# Mutating a minibinder against a DUF600 protein

The target is a DUF600 domain-containing protein from Alteromonadales.

Target sequence: MTTNSQIPQQLGQYLYQQINGDWSKAMLVIDCQHDEVITCQAFYEKEADETQHPIAVSDHIIDLFKTLFDSAIQNQPENWQRAIFNLTRQGNFSIAFDKENNDENQ

Starting binder sequence: SGYIEATLSLFPDPDNPGLYEYELEIRDYENDLVVTFDSDGIKTRKISYNEFYPLFIKGLKKLGELKKQQ

Predicted complex (target, then binder):
Amino acid sequence: MTTNSQIPQQLGQYLYQQINGDWSKAMLVIDCQHDEVITCQAFYEKEADETQHPIAVSDHIIDLFKTLFDSAIQNQPENWQRAIFNLTRQGNFSIAFDKENNDENQ
Amino acid sequence: SGYIEATLSLFPDPDNPGLYEYELEIRDYENDLVVTFDSDGIKTRKISYNEFYPLFIKGLKKLGELKKQQ
Repeated sequence: MTTNSQIPQQLGQYLYQQINGDWSKAMLVIDCQHDEVITCQAFYEKEADETQHPIAVSDHIIDLFKTLFDSAIQNQPENWQRAIFNLTRQGNFSIAFDKENNDENQ
Repeated sequence: SGYIEATLSLFPDPDNPGLYEYELEIRDYENDLVVTFDSDGIKTRKISYNEFYPLFIKGLKKLGELKKQQ
């Protein structure tokens, strides 16, 4: 059973497991509105270029990231709509929360 | 737009493989506020995410308190 305190580790391990070959950075992005997941996408970059390569995102990973996102909103009175999990090959990571998730394609 | 970023950095000890120092920085870019936690020079096995999450939540609460003091 996964607890909330294990979520960043599991997100990172998932990204490590999905990527083959040389890579420098990976990211996982979730966009939510009113407690609903709108999108959840993951990408990686290779060491030699900045082209983003998609990573499949399982329903389990979406649920884990949504749980982390919800917990963060409960502890900070901001109206965040996006979270970004960044991971380097070296094992450093960051989690950013953002208020803007506008889609410029509309 | 305003956003919060939490960054965990691990600093391996070259003399003791598998041991690290850590720093967790939680920054509010909109309000120019920051909360930092670290291992205070103590070397330990890689910080587990069970240890990370309570610090992250504590940091979010502290940022909220600092924001109210503005």

Nothing here is measured in a lab: the structures and all effects on binding are computed predictions.

Mutant 1. What happens with Ala6Glu in the binder's first strand and Phe52Leu in its helix? Result: the pair is predicted to be damaging. In the parent, Ala6 forms a backbone hydrogen bond with target Ile95, while Phe52 rests against target Pro8, Phe93 and Ile95. The mutant cannot be placed reliably on the target. Either a new charge or a lost ring could upset this hydrophobic patch, and the starting design remains the parent.

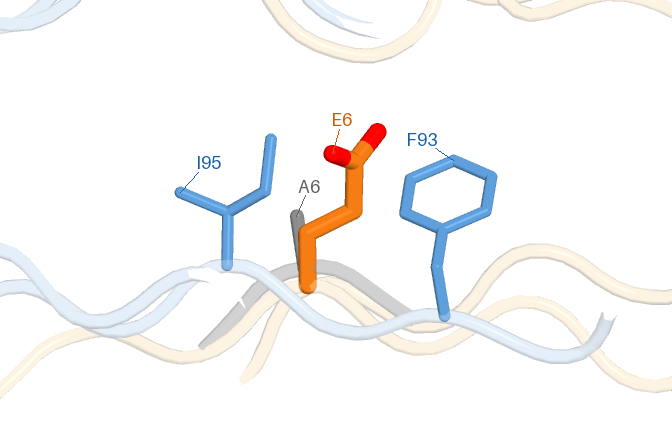
Ala6Glu near target Phe93 and Ile95, with the old side chain in gray, the new one in orange and target residues in blue. Only one of the repeated predictions is pictured each time, with dashes for its possible hydrogen bonds; the text counts only contacts that most of the models share.

Mutant 2. How does the binder respond to Leu19Lys in a loop and Tyr53Phe in the helix? Result: together they are predicted to be damaging. Leu19 has no lasting contact with the target, but Tyr53 lies against target Asn4, Ser5, Leu68 and Ser71 and hydrogen-bonds to that serine. Phenylalanine lacks the hydroxyl, which may be why the binding geometry becomes uncertain, although the loop mutation could contribute.

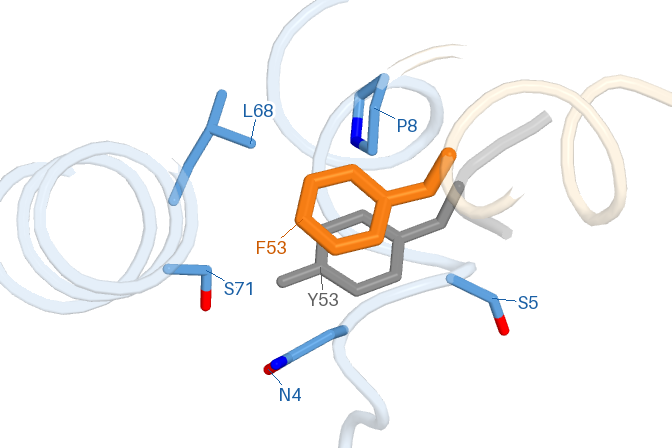
Tyr53Phe among target Asn4, Ser5, Pro8, Leu68 and Ser71.

Mutant 3. What about Phe56Gly and Lys61Arg, both in the helix? Result: a damaging effect is predicted. Phe56 sits against target Ala72 and Phe97, whereas Lys61 only grazes target Asn75. No clear bound arrangement emerges for the mutant. Glycine removes the ring and tends to loosen helices, making it the likelier cause, but neither mutation is tested alone.

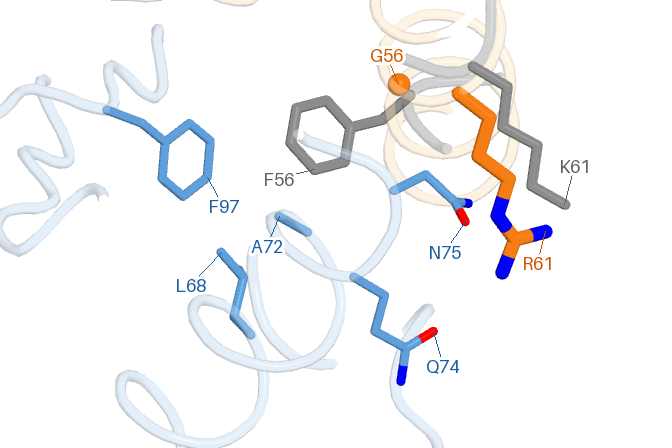
Phe56Gly and Lys61Arg with target Leu68, Ala72, Gln74, Asn75 and Phe97.

Mutant 4. What does Asn50Ser do in the helix? Result: it is predicted to be tolerated, with essentially no change. Asn50 leans on target Ser5 and shares a backbone hydrogen bond with it, while the shorter serine only brushes that residue. The contact therefore seems dispensable. The parent stays as it is.

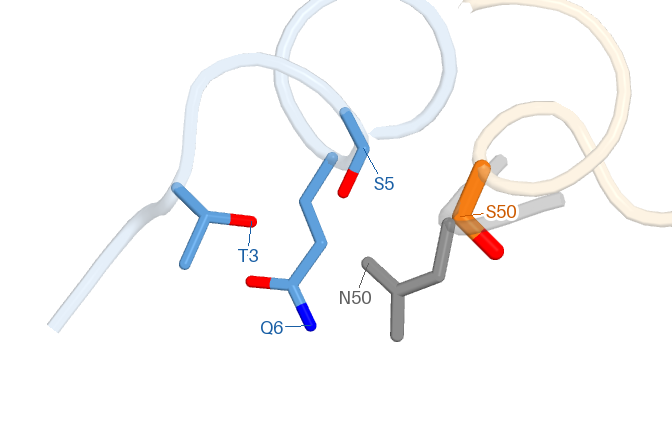
Asn50Ser beside target Thr3, Ser5 and Gln6.

Mutant 5. How does the strand mutation Ala6Glu fare alone? Result: it is predicted to be damaging. The parent's backbone bond to target Ile95 gives way to an ill-defined complex. Glutamate has the same backbone groups as alanine, so the trouble probably lies in fitting a longer, charged side chain beside a hydrophobic residue. This mutation could account for mutant 1 without Phe52Leu.

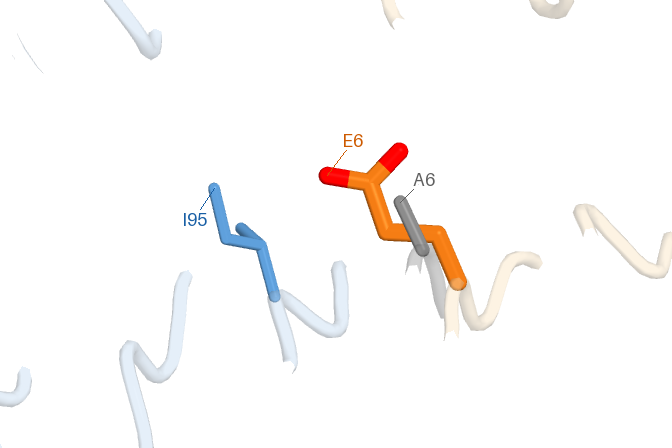
Ala6Glu next to target Ile95.

Mutant 6. What if Arg45Met joins Asn50Ser in the helix? Result: the combination is predicted to be advantageous, and it becomes the parent. Neither arginine nor methionine at position 45 touches the target consistently, and Ser50 again only skims target Ser5, so the contacts do not explain the gain. Because Asn50Ser alone changes little, the benefit appears to depend on Met45, by itself or together with the serine.

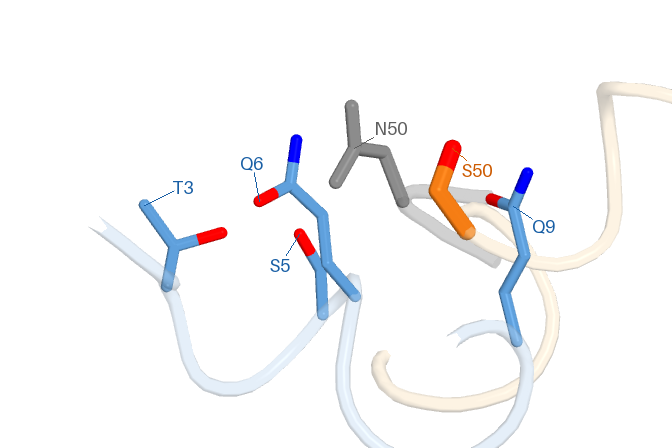
Asn50Ser with target Thr3, Ser5, Gln6 and Gln9.

Mutant 7. What comes of Lys67Phe, near the end of the helix? Result: it is predicted to be severely damaging. Lys67 forms a salt bridge with target Glu78, which an uncharged ring cannot do. The mutant has no dependable position on the target, suggesting that this charge pair helps secure the end of the helix.

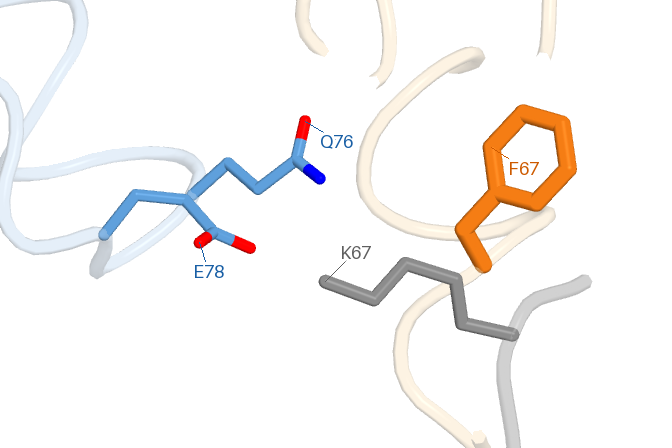
Lys67Phe, overlaid on the parent's pose, near target Gln76 and Glu78.

Mutant 8. How do Ser9Ala in the first strand and Leu60Ile in the helix play out? Result: the prediction is that they are highly damaging. Ser9 hardly reaches target Asn92, while Leu60 nestles against target Ala72 and Asn75. With both changed, the fit is unresolved. Isoleucine branches closer to the backbone and may sit awkwardly against the target's helix, though the blame cannot be divided between the two.

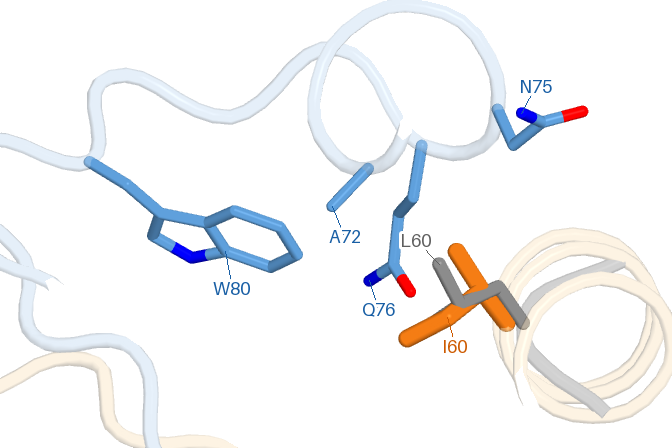
Leu60Ile with target Ala72, Asn75, Gln76 and Trp80.

Mutant 9. What is the effect of Ile4Arg and Ala6Gly, both in the first strand? Result: they are predicted to be strongly damaging. Ile4 and Ala6 bond through their backbones to target Phe97 and Ile95, respectively, and Ile4 also touches target Trp80. The mutant yields no trustworthy complex. Arginine brings charge to a hydrophobic contact and glycine makes a strand more flexible, so either might disturb the pairing.

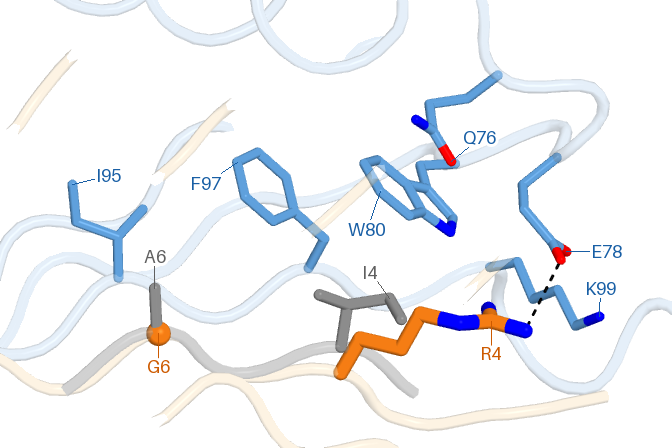
Ile4Arg and Ala6Gly with target Gln76, Glu78, Trp80, Ile95, Phe97 and Lys99.

Mutant 10. What does Gly64Glu do in the helix? Result: a severely damaging effect is predicted. Gly64 has no regular partner on the target, yet the mutant's placement becomes doubtful. No lost contact accounts for this. One possibility is that the helix passes too close to the target here to leave room for a long, charged side chain.

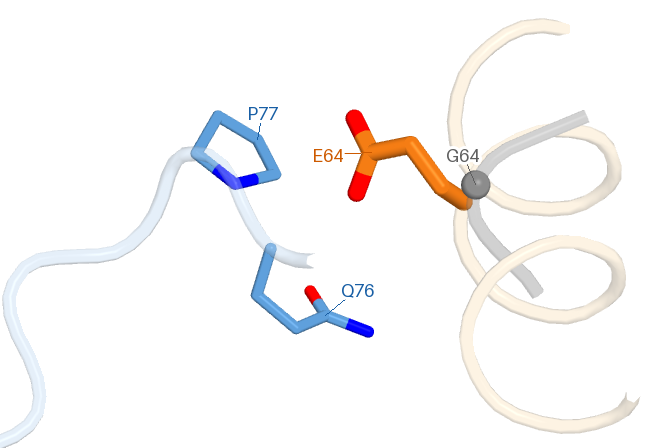
Gly64Glu near target Gln76 and Pro77.

Mutant 11. And Glu23Arg, in the second strand? Result: this charge reversal is predicted to be damaging. Glu23 sits away from the target, so direct contacts cannot say why the mutant lacks a well-defined binding mode. A shift in the binder's overall charge or internal charge pairing is a plausible guess.

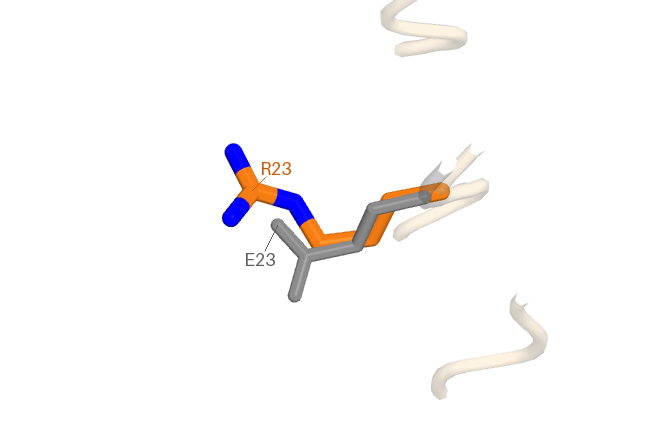
Glu23Arg, overlaid on the parent's pose, with no target residue near enough to draw.

Mutant 12. How does Asp28Arg, also in the second strand, turn out? Result: it is predicted to be very damaging. Asp28 makes only glancing contact with target Gln76, and where the arginine mutant would sit is unclear. So light a contact explains little, although a longer side chain of opposite charge could crowd the rim of the interface or unsettle the binder itself.

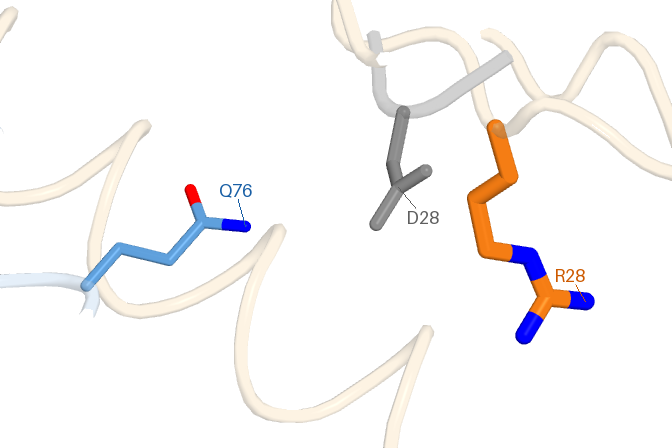
Asp28Arg beside target Gln76.

Mutant 13. What happens with Tyr53Trp in the helix? Result: the swap is predicted to be damaging. In this parent, Tyr53 hydrogen-bonds to target Asn4 and Ser71 and fits against them and target Ser5 and Leu68. The mutant shows no settled orientation. Tryptophan is still aromatic, but it is bulkier and places its hydrogen-bond donor differently, so it probably cannot reproduce that fit.

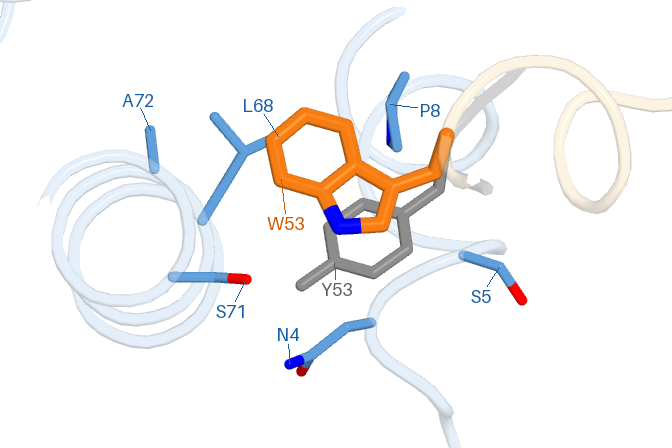
Tyr53Trp among target Asn4, Ser5, Pro8, Leu68, Ser71 and Ala72.

Mutant 14. What about Ile4Val in the first strand with Phe52Leu in the helix? Result: the two are predicted to be damaging. Ile4 meets target Trp80, and Phe52 covers target Pro8, Phe93 and Ile95, but the mutant's contacts are too uncertain to read. Both replacements are hydrophobic and smaller, which suggests that filling the space matters at one or both sites.

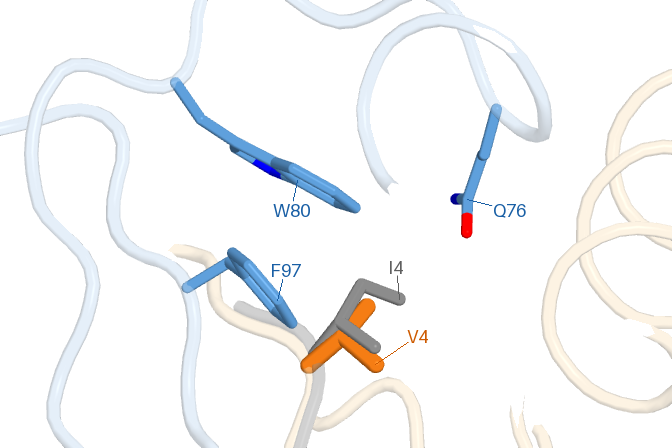
Ile4Val with target Gln76, Trp80 and Phe97.

Mutant 15. How does the binder respond to Tyr53Asn in the helix? Result: this mutation is predicted to be severely damaging. Tyrosine bonds to target Asn4 and Ser71, whereas the asparagine mutant cannot be positioned with any certainty. Asparagine can form hydrogen bonds too, but it is probably too short to reach the same partners, and it offers no ring to target Leu68.

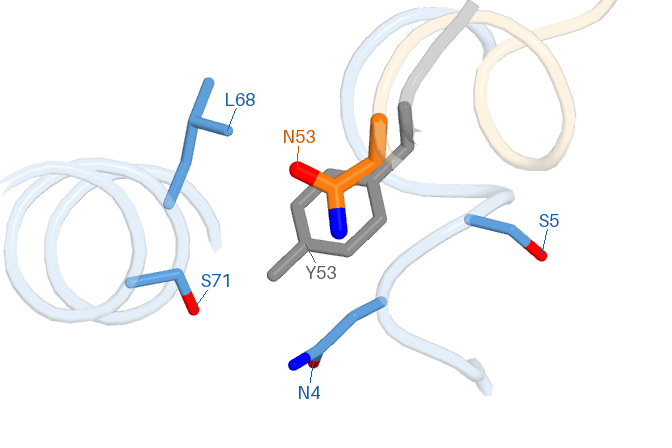
Tyr53Asn, overlaid on the parent's pose, with target Asn4, Ser5, Leu68 and Ser71.

Mutant 16. What comes of Tyr53Phe and Ile57Gln, a helical turn apart? Result: a strongly damaging effect is predicted. Tyr53 loses the hydroxyl available to target Asn4 and Ser71, and Ile57, which rests on target Asn75, becomes polar. The modelled complex is unreliable. Both mutants containing Tyr53Phe fall behind their parents, which fits a role for the hydroxyl, but each carries a second mutation.

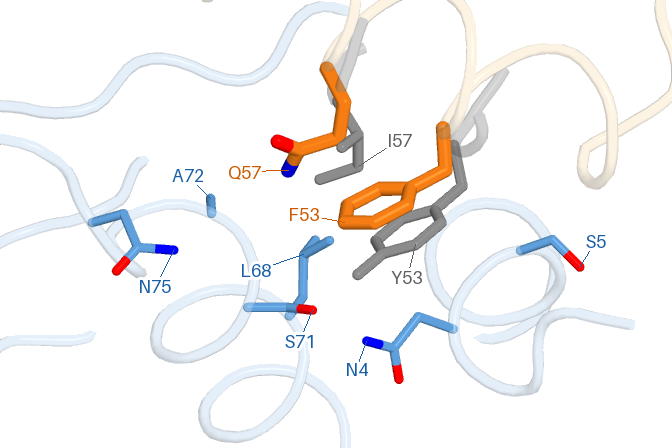
Tyr53Phe and Ile57Gln with target Asn4, Ser5, Leu68, Ser71, Ala72 and Asn75.

Mutant 17. What does Ile47Glu do in the helix? Result: it is predicted to be strongly advantageous, and this mutant becomes the parent. Ile47 only grazes target Gln9, and Glu47 holds no persistent contact at all. Nearby, however, the binder's Met45 and Tyr49 now both press against target Gly91. The benefit thus looks indirect: glutamate may suit an exposed position better than isoleucine and let this part of the helix settle closer to the target.

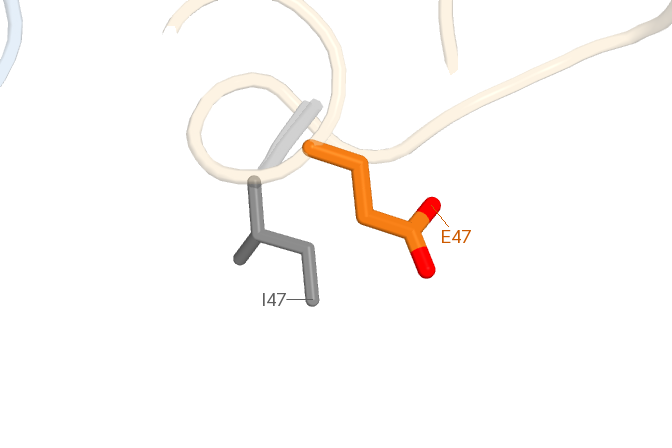
Ile47Glu, with no target residue near enough to draw.

Mutant 18. What is the effect of Tyr49Phe in the helix? Result: it is predicted to be highly damaging. Tyr49 lies against target Pro8, Gln9, Gly91 and Phe93 and hydrogen-bonds to the backbone of that glycine. Phenylalanine keeps these neighbors and even adds target Leu87, but loses the hydrogen bond. Since the side chains differ only by a hydroxyl, that bond appears to be worth much more than the extra packing.

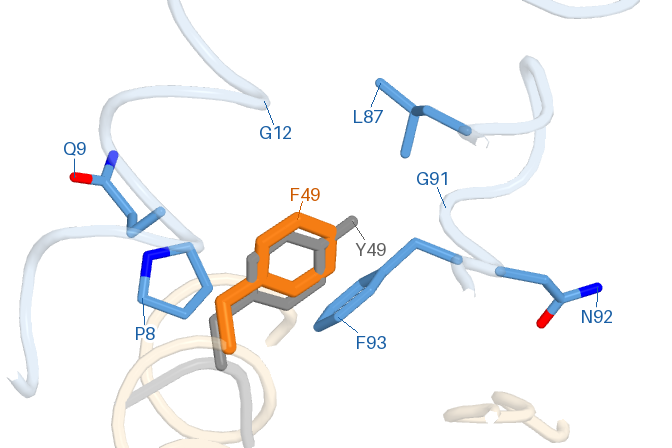
Tyr49Phe among target Pro8, Gln9, Gly12, Leu87, Gly91, Asn92 and Phe93.

Mutant 19. How do Tyr53Asp and Lys61Glu, both in the helix, fare? Result: the pair is predicted to be damaging. Asp53 loses tyrosine's hydrogen bonds to target Asn4 and Ser71 and only skims target Thr3 through Pro8 and Leu68. Glu61 gives up lysine's faint contact with target Asn75. Elsewhere, packing is lost between Tyr49 and target Gly91 and between Leu60 and target Ala72. The missing ring may loosen the helix's fit, although Glu61 could share responsibility.

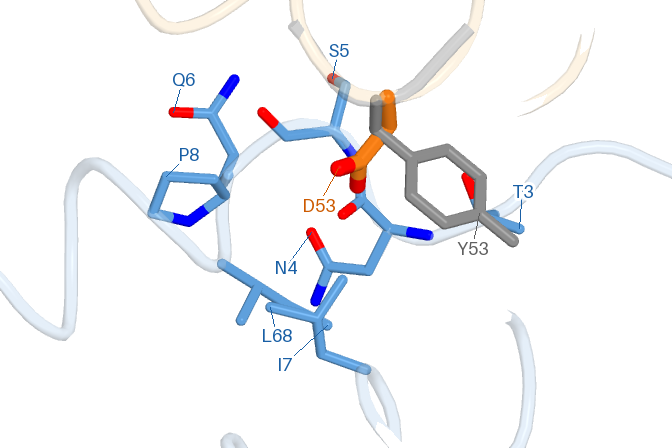
Tyr53Asp with target Thr3 through Pro8 and Leu68.

The best design overall is mutant 17, which carries Arg45Met, Ile47Glu and Asn50Ser. Together these mutations are predicted to be strongly advantageous over the starting binder, and the interface is modelled with confidence.

Final binder sequence: SGYIEATLSLFPDPDNPGLYEYELEIRDYENDLVVTFDSDGIKTMKESYSEFYPLFIKGLKKLGELKKQQ

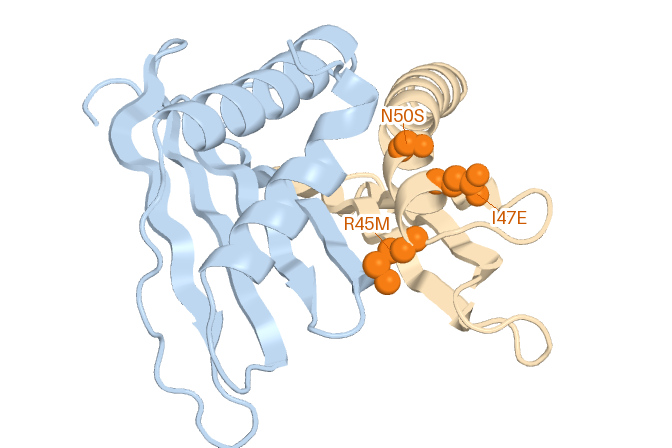
The whole final complex, with the target in pale blue, the binder in pale orange and the side chains that differ from the start as orange spheres.

So what does this target want? The predictions favor a binder that pairs one strand with the target's strand and lays a helix alongside. The backbones of Gly2, Ile4, Ala6 and Leu8 bond to target Lys99, Phe97, Ile95 and Phe93, respectively. Side chains still matter here: position 6 favors small, nonpolar alanine over glutamate, and isoleucine is the safest choice at position 4, against target Trp80.

On the helix, the clearest predicted preferences are for tyrosine at positions 49 and 53, each combining ring packing with hydrogen bonding, and for positively charged Lys67 opposite target Glu78. Phe52, Phe56, Ile57 and Leu60 supply the hydrophobic face and are worth keeping, though the evidence for each comes only from double mutants. At the margin, the favored design has glutamate at 47, methionine at 45 and a tolerated serine at 50.

The predictions argue against replacing either tyrosine, even with another aromatic residue, and against shrinking the hydrophobic face or removing the Lys67 salt bridge. They also disfavor glutamate in place of Gly64 and arginine in place of Glu23 or Asp28, even though these positions make little or no contact with the target.